# Editing a nanobody against a GIY-YIG domain-containing protein

Target, a GIY-YIG domain-containing protein: MDDDTVYYVYILETKVKKSGKIKYYTGYTSDLYKRLRQHKENRGAKFCRGKKIKLKYFETHFTRSEAMRRELEIKALTHAEKAKLISTFQNG

Starting nanobody, numbered sequentially along the chain: QLQLVESGGGLVQAGGSMRLSCAASGSISRSVMGWHRQAPGKQRELVAAIDNKGGLYDDSVKGRFTISRDNTKNTVYLQMNSLKVEDTAVYYCARLSRGSREFDYWGQGTQVTVSS

The two are predicted to dock like this:
């Protein structure tokens, strides 16, 4: 009785318009397309509001609990460690 | 071991259309499938991905490219319309297995060249 739901943990690159500073936002969702649209329409997380955003990383999980746990793990990573995850995702 | 083979690349004039195909040697129905590209002198970037709910796209191709798949044929497609010179790149098909943290299988790539 496995459901077919894919749970995502993702990283957005956000660019602060005034300073140009890049910060990473971590989230989870069961509908990545809808969540990205919310972020781009400034209806997503407050952290992303008014910033230029780009999806840089995602991974999948079988359950909501695994995705939530992984989100916390990734949020605890340093900027450099998140950049390393992004690099492995982009370059294979 | 899953194999992915891209086809359909080639030379096309700007404004034209092209369809890429990615044939998988096994089932892709429980996977997120993606198309990536690497332009000369640039890092590889995700162009589009598809799961059971639909496709997502990089901003640079949204409205021009459409990702689709046929799970009965284990094939993923990328329809590319209104092509631009900056779309010139090697295009790679890749699989992200359900529950995986990275794309775990990659094709060899197919060259797309858009001439002005």
């Amino acid at each position: 009785m496995d459901d077919d739901t894919v749970y995502y943990v993702y990283i957005l690159e956000t660019k602060v318009k005034k300073s140009g500073k890049i910060k990473y936002y971590t989230g989870y969702t069961s509908d990545l397309y809808k969540r990205l649209r919310q972020h781009k329409e400034n209806r997503g997380a407050k952290f992303c509001r008014g910033k230029k955003i780009k999806l840089k990383y995602f991974e999948t999980h079988f359950t909501r609990s695994e995705a939530m746990r992984r989100e916390l793990e990734i949020k605890a990573l340093t900027h450099a460690e998140k950049a390393k995850l992004i690099s492995t995702f982009q370059n294979g | 071991q899953l194999q992915l083979v891209e086809s359909g690349g080639g030379l096309v004039q700007a404004g034209g259309s092209m369809r890429l195909s990615c044939a998988a040697s096994g089932s892709i129905s429980r996977s997120v499938m993606g198309w990536h590209r690497q332009a000369p002198g640039k890092q590889r970037e995700l162009v589009a991905a598809i799961d059971n709910k639909g496709g997502l796209y990089d901003d640079s191709v949204k409205g021009r490219f459409t990702i689709s798949r046929d799970n009965t044929k284990n094939t993923v497609y990328l329809q590319m319309n209104s092509l631009k010179v900056e779309d010139t790149a090697v295009y790679y098909c890749a699989r992200l297995s359900r529950g995986s943290r990275e794309f775990d299988y990659w094709g060899q790539g197919t060259q797309v060249t858009v001439s002005s």

All structures and binding changes here come from computational modelling, not from measurement.

## V32→Y, L56→F and S100→Y

Applied to the starting nanobody, the first template, V32→Y, L56→F and S100→Y weaken predicted binding. In the template, V32 of CDR1 rests against target Y8 and F58, L56 of CDR2 meets target L32, and S100 of CDR3 forms a backbone hydrogen bond with target T60. The added rings may crowd these sites, but the candidate cannot be placed reliably on the target, so the cause is uncertain.

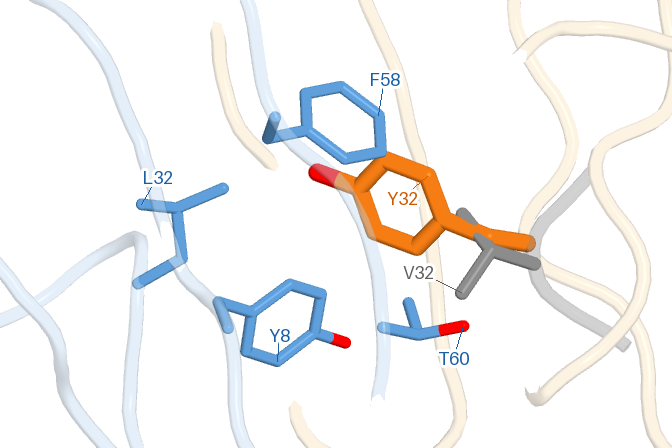
V32→Y near target Y8, L32, F58 and T60, with the old side chain gray, the new one orange and target residues blue. The close-ups each come from a single predicted structure, whose polar contacts are dashed; some don't hold up in repeat predictions, and the text doesn't count them.

## G54→Q

G54→Q is predicted to be tolerated, with binding about unchanged. This CDR2 glycine has no lasting contact, whereas glutamine hydrogen-bonds to target D31 and lies against Y33. Binder D58 gains a salt bridge to target K54, but binder K53 loses its bond to the target S30 backbone, perhaps offsetting the gains. The template keeps glycine.

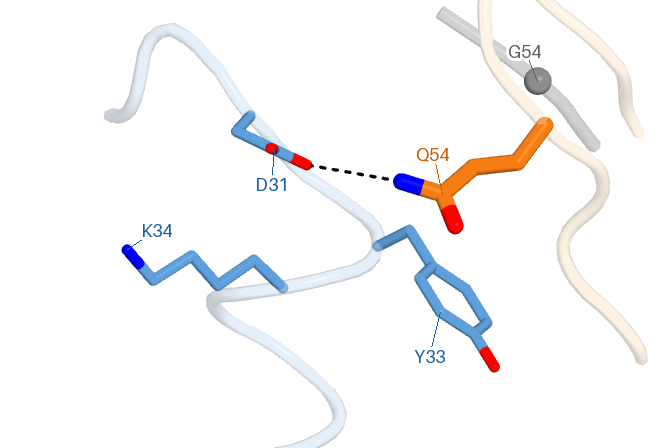
G54→Q beside target D31, Y33 and K34.

## V32→L, D58→S and S97→D

Together, V32→L, D58→S and S97→D give a poorer predicted binder and are discarded. They enlarge the residue facing target Y8 and F58, remove a charge near target K54, and add one beside target T60. No dependable model of the complex emerges to show which matters.

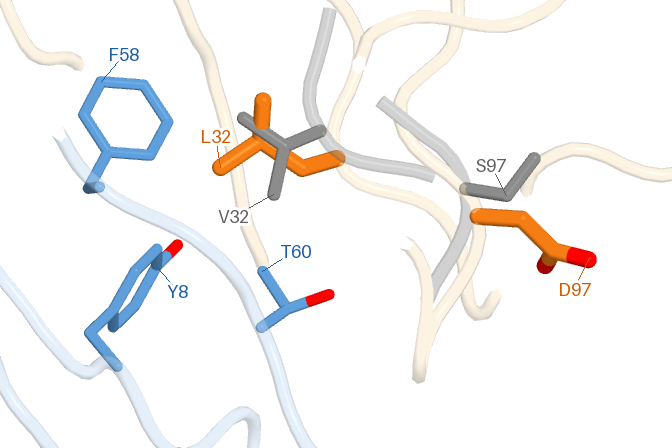
V32→L and S97→D with target Y8, F58 and T60.

## R98→Y

With R98→Y, predicted affinity increases greatly. The CDR3 arginine bonds to the backbone of target D3 and touches F62. Tyrosine gives up that bond and lies against both target V6 and F62, suggesting that this nonpolar patch suits a ring better than a flexible, charged chain. Binder E45 also gains a salt bridge to target K54. This candidate becomes the template.

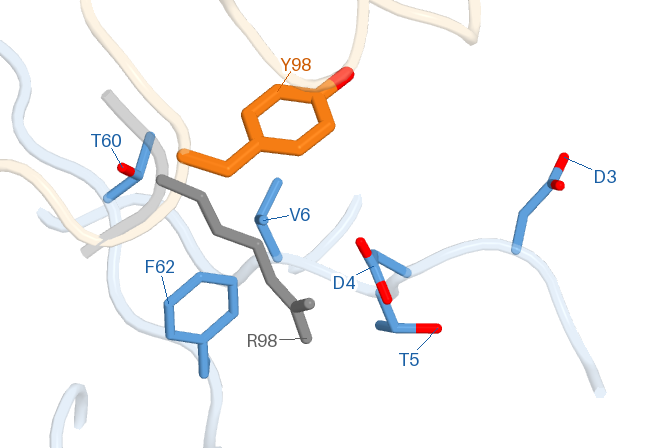
R98→Y among target D3, D4, T5, V6, T60 and F62.

## Y98→F and F103→R

The pair Y98→F and F103→R is predicted to be severely damaging and is not kept. Position 98 loses only a hydroxyl, while position 103 trades a ring nestled against target F58 and F89 for a charge. The latter seems the harsher change, but neither edit is isolated and the candidate's placement is uncertain.

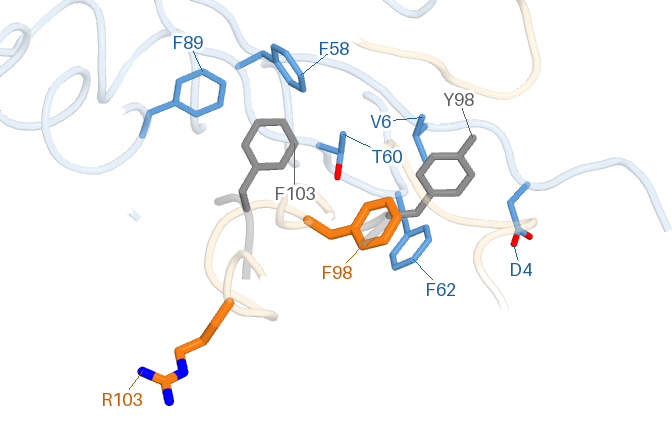
Y98→F and F103→R, overlaid on the earlier design's pose, near target V6, F58, F62 and F89.

## L96→Q and E102→R

L96→Q and E102→R, both in CDR3, are predicted to stabilize the complex. Leucine touches target F58 and T60; glutamine stays against F58 and hydrogen-bonds to its backbone. Binder E102 has no steady partner, whereas arginine reaches the backbone of target G92. These bonds may outweigh the contacts lost between binder R44 and target N91, and binder S97 and target T60. Both edits enter the template.

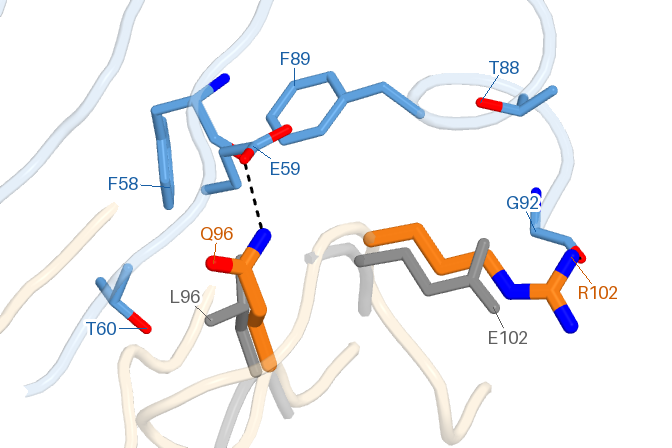
L96→Q and E102→R with target F58, T60, F89 and G92.

## Y57→D and S100→T

Predicted binding holds about level with Y57→D and S100→T, and the template stands. Binder Y57 only grazes target K40, while aspartate bonds to it through the main chain. Threonine preserves serine's backbone pairing with target T60. Neither bond uses the new side chains, which may explain the indifference.

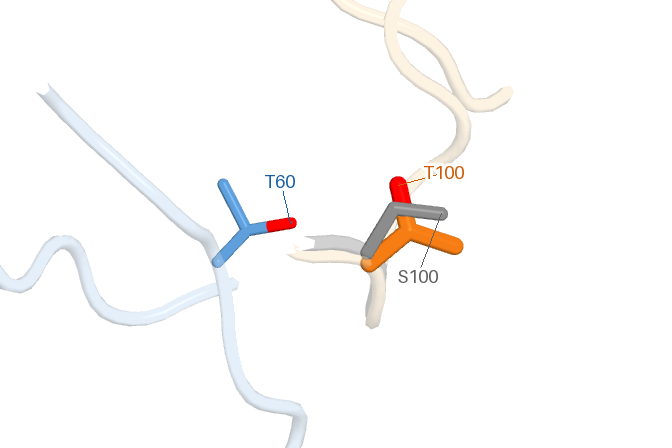
S100→T beside target T60.

## L56→I and Y98→R

Combining L56→I with Y98→R lowers predicted affinity, so neither is adopted. Isoleucine keeps leucine's contacts with target L32 and L36 and exchanges L55 for Y33. Arginine retains target F62 but touches D4 instead of V6. Losing the ring probably costs more than new bonds from binder Q96 and S97 to target T60 return.

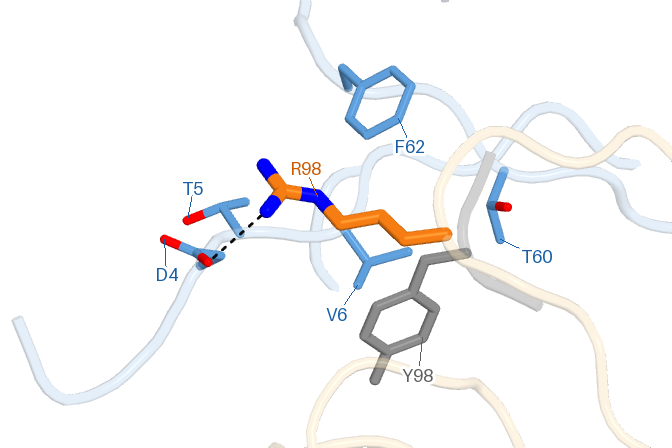
Y98→R near target D4, T5, V6, T60 and F62.

## Y98→G and R101→E

Y98→G with R101→E is predicted to destabilize the complex strongly, and the template is retained. Glycine all but abandons the target's V6 and F62 patch. At binder position 101, glutamate replaces a like-charge encounter with target R70 by a salt bridge, yet sits near target E59. Reversing the charge may simply move the repulsion.

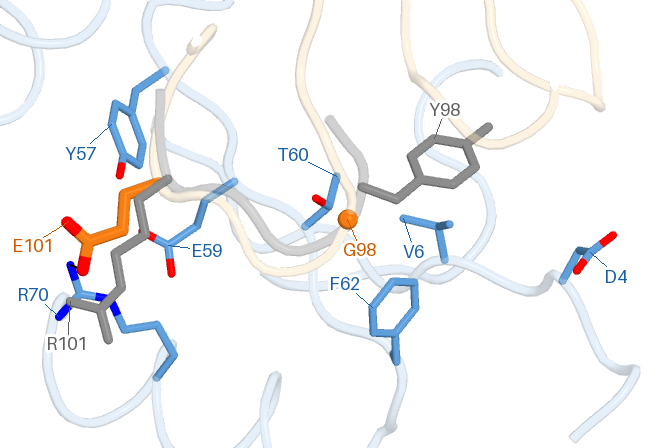
R101→E and Y98→G with target V6, E59, F62 and R70.

## Y98→R and G99→S

The candidate carrying Y98→R and G99→S is a poorer predicted binder and is dropped. Arginine bonds to the backbone at target D3, T5 and H61 but leaves V6. Serine keeps glycine's bond to target T60 and adds contact with F62. Extra hydrogen bonds apparently cannot replace the tyrosine's fit.

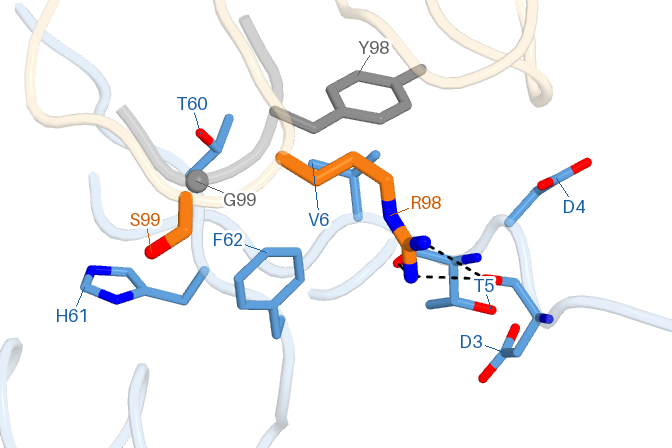
Y98→R and G99→S among target D3, T5, V6, T60, H61 and F62.

## L56→M and S100→Q

L56→M and S100→Q leave predicted affinity essentially the same and are not retained. Methionine, nonpolar like leucine, covers target L32 and L36 while shifting from L55 to Y33. Glutamine maintains the backbone pairing with target T60, so both positions appear to allow some variety.

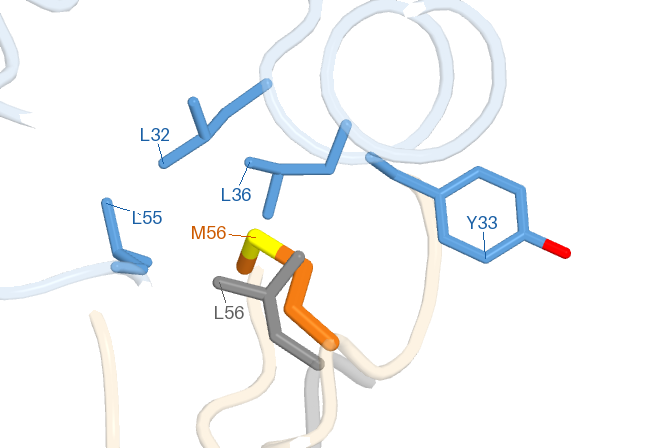
L56→M beside target L32, Y33, L36 and L55.

## G55→D, Y98→L and G99→T

Predicted binding is much weaker with G55→D, Y98→L and G99→T, which are set aside. Aspartate, like glycine, scarcely reaches target Y33. Leucine holds target F62 but misses V6, and binder positions 99 and 100 both lose their backbone bonds to target T60. The disturbed CDR3 is the likeliest cause.

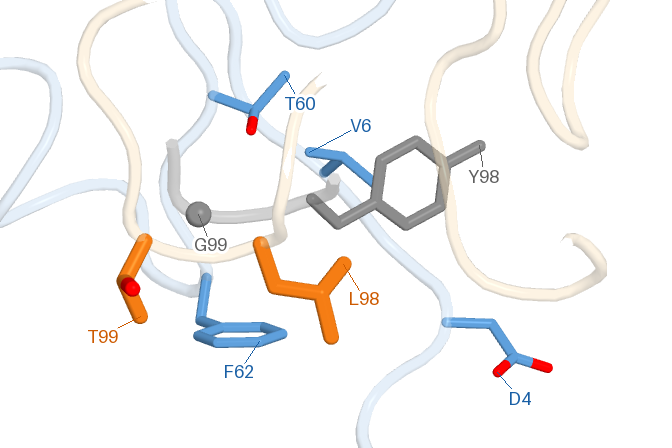
Y98→L and G99→T near target D4, V6, T60 and F62.

## V32→S and G99→H

V32→S and G99→H make a far poorer predicted binder, leaving the template in place. Serine still meets target F58 but replaces valine's nonpolar contact with Y8 by a hydrogen bond. Histidine pairs with the target T60 backbone while binder S100 loses that pairing. Thinner packing, a shifted loop or both could be responsible.

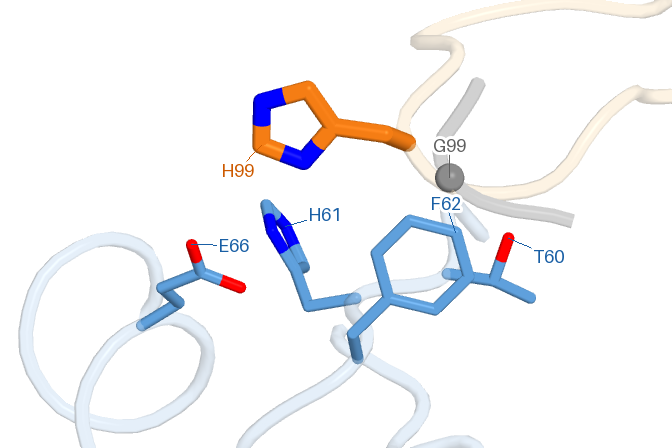
G99→H with target T60, H61, F62 and E66.

## D51→W, L56→I and R101→K

After D51→W, L56→I and R101→K, predicted affinity decreases sharply, and none is kept. In CDR2, tryptophan exchanges aspartate's hydrogen bond to target Y8 for packing against Y8, L32 and F58. Its bulk may displace neighbours, since binder V32, A49 and K53 lose contacts. Isoleucine touches target Y33 and L36 but leaves L32 and L55, and lysine remains near the like charge of target R70.

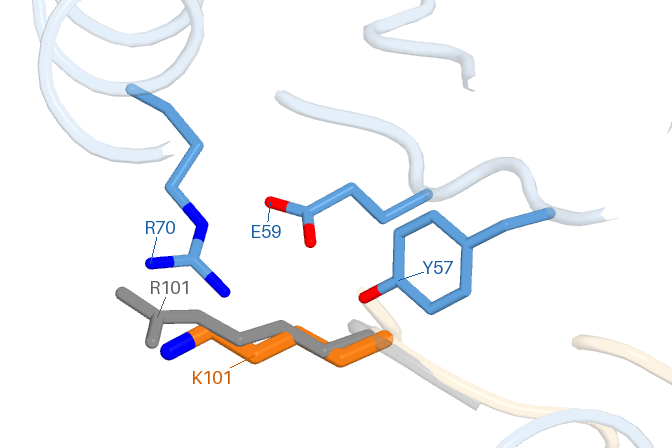
R101→K beside target Y57, E59 and R70.

## D51→W and G55→F

D51→W and G55→F are predicted to be highly damaging and are rejected. Tryptophan here keeps a hydrogen bond to target Y8 and touches L32, and both new rings meet target Y33. Yet binder V32, A49 and K53 again lose their respective contacts with target Y8, F58 and D31, consistent with crowding.

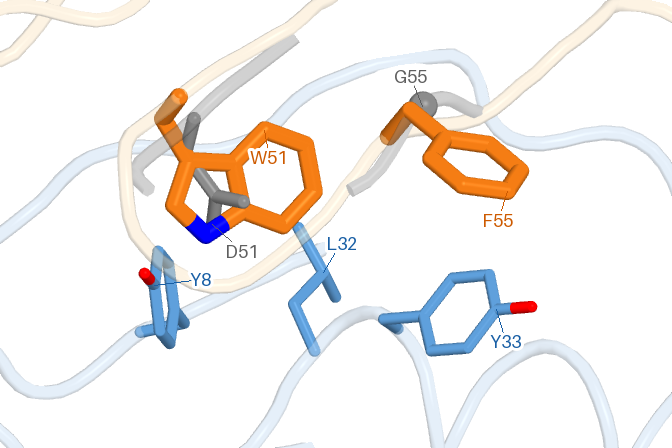
D51→W and G55→F with target Y8, L32 and Y33.

## Y98→R

Alone, Y98→R makes predicted binding far weaker. Arginine keeps target F62 and recovers the bond to the D3 backbone, but loses V6. Added CDR3 bonds to target T60 do not compensate. This reversal isolates the value of tyrosine, which stays in the template.

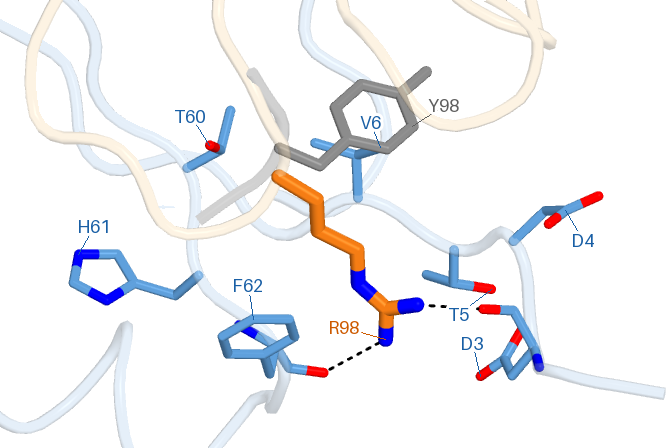
Y98→R among target D3, V6, T60 and F62.

## G99→F

G99→F is predicted to destabilize the complex greatly, so glycine remains. The ring reaches target F62, but binder positions 99 and 100 lose their bonds to target T60, and binder Q96 its bond to target F58. A bulky residue here probably pulls CDR3 out of line with the target strand.

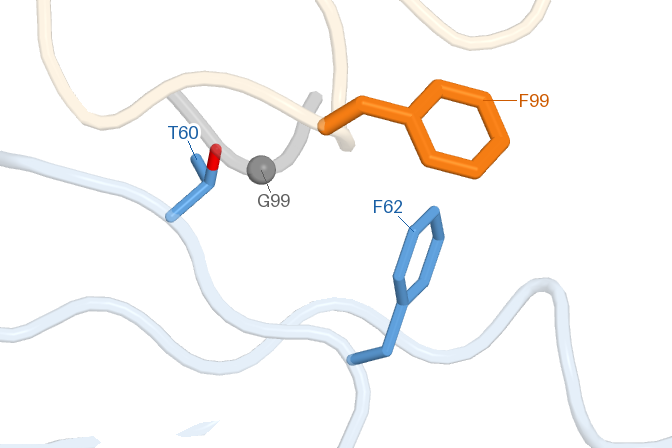
G99→F beside target T60 and F62.

## G54→Q, L56→I and S97→A

As a group, G54→Q, L56→I and S97→A are predicted to be advantageous, and they join the template. Glutamine and isoleucine both gain contact with target Y33, and isoleucine retains L32 and L36. Alanine, like serine, only brushes target T60. Binder R44 regains a bond to target N91, while binder K53 leaves target D31. Fuller coverage of the target helix may explain the gain, though no edit earns sole credit: G54→Q alone is neutral on the starting template.

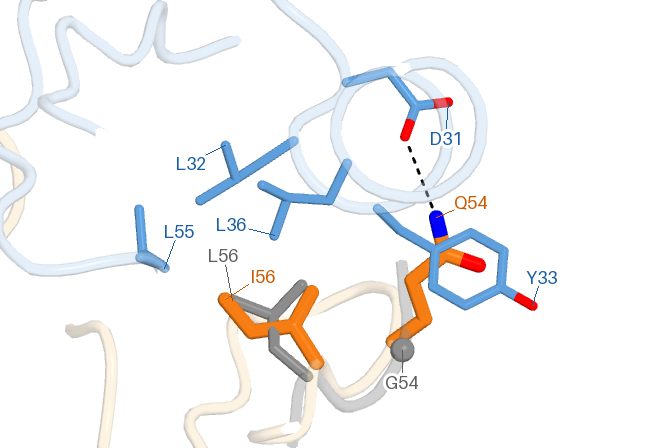
L56→I and G54→Q with target D31, L32, Y33, L36 and L55.

## V32→F

Predicted affinity falls steeply with V32→F, and valine is kept. Phenylalanine meets the same target residues, Y8 and F58, but binder R44 loses its bonds to the backbone of target Q90 and N91. The local contacts do not explain the drop; the larger ring may tilt the nanobody.

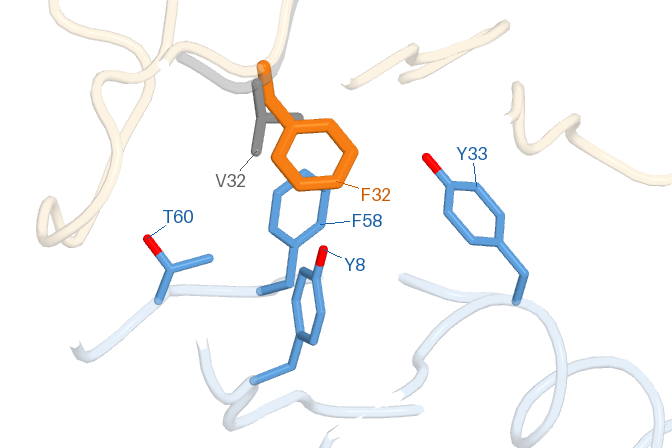
V32→F near target Y8, Y33, F58 and T60.

## What this target wants from a binder

The best design carries G54→Q, L56→I, L96→Q, S97→A, R98→Y and E102→R, and its predicted binding is far stronger than that of the starting nanobody.

Final sequence: QLQLVESGGGLVQAGGSMRLSCAASGSISRSVMGWHRQAPGKQRELVAAIDNKQGIYDDSVKGRFTISRDNTKNTVYLQMNSLKVEDTAVYYCARQAYGSRRFDYWGQGTQVTVSS

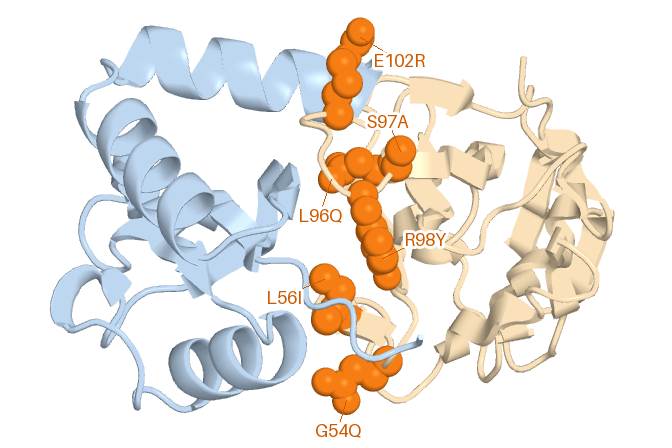
The whole final complex, with the target pale blue, the binder pale orange and side chains that differ from the start as orange spheres.

The predictions favor a CDR3 lying along the target strand from Y57 to T60. The clearest preference is tyrosine at binder position 98, against target V6 and F62. A small residue at 99 appears to protect the backbone pairing at 100, where serine, threonine and glutamine all seem acceptable. Binder F103 supplies a ring against target F58 and F89, while binder Q96 and R102, favored as a pair, offer hydrogen bonds to the target backbone.

Elsewhere on the binder, the predictions favor compact V32 and D51 beside target Y8, and Q54 with an aliphatic residue at 56 against the helix bearing target L32, Y33 and L36. Acidic binder residues complete the modelled interface, E45 and D58 pairing with target K54 and D59 with target K40.

The predictions disfavor replacing binder Y98 or putting a ring at 32 or 99. Tryptophan at 51 and arginine at 103 also look unfavorable, though both appear only alongside other edits. New contacts seldom help predicted binding when they disturb those of neighbouring residues.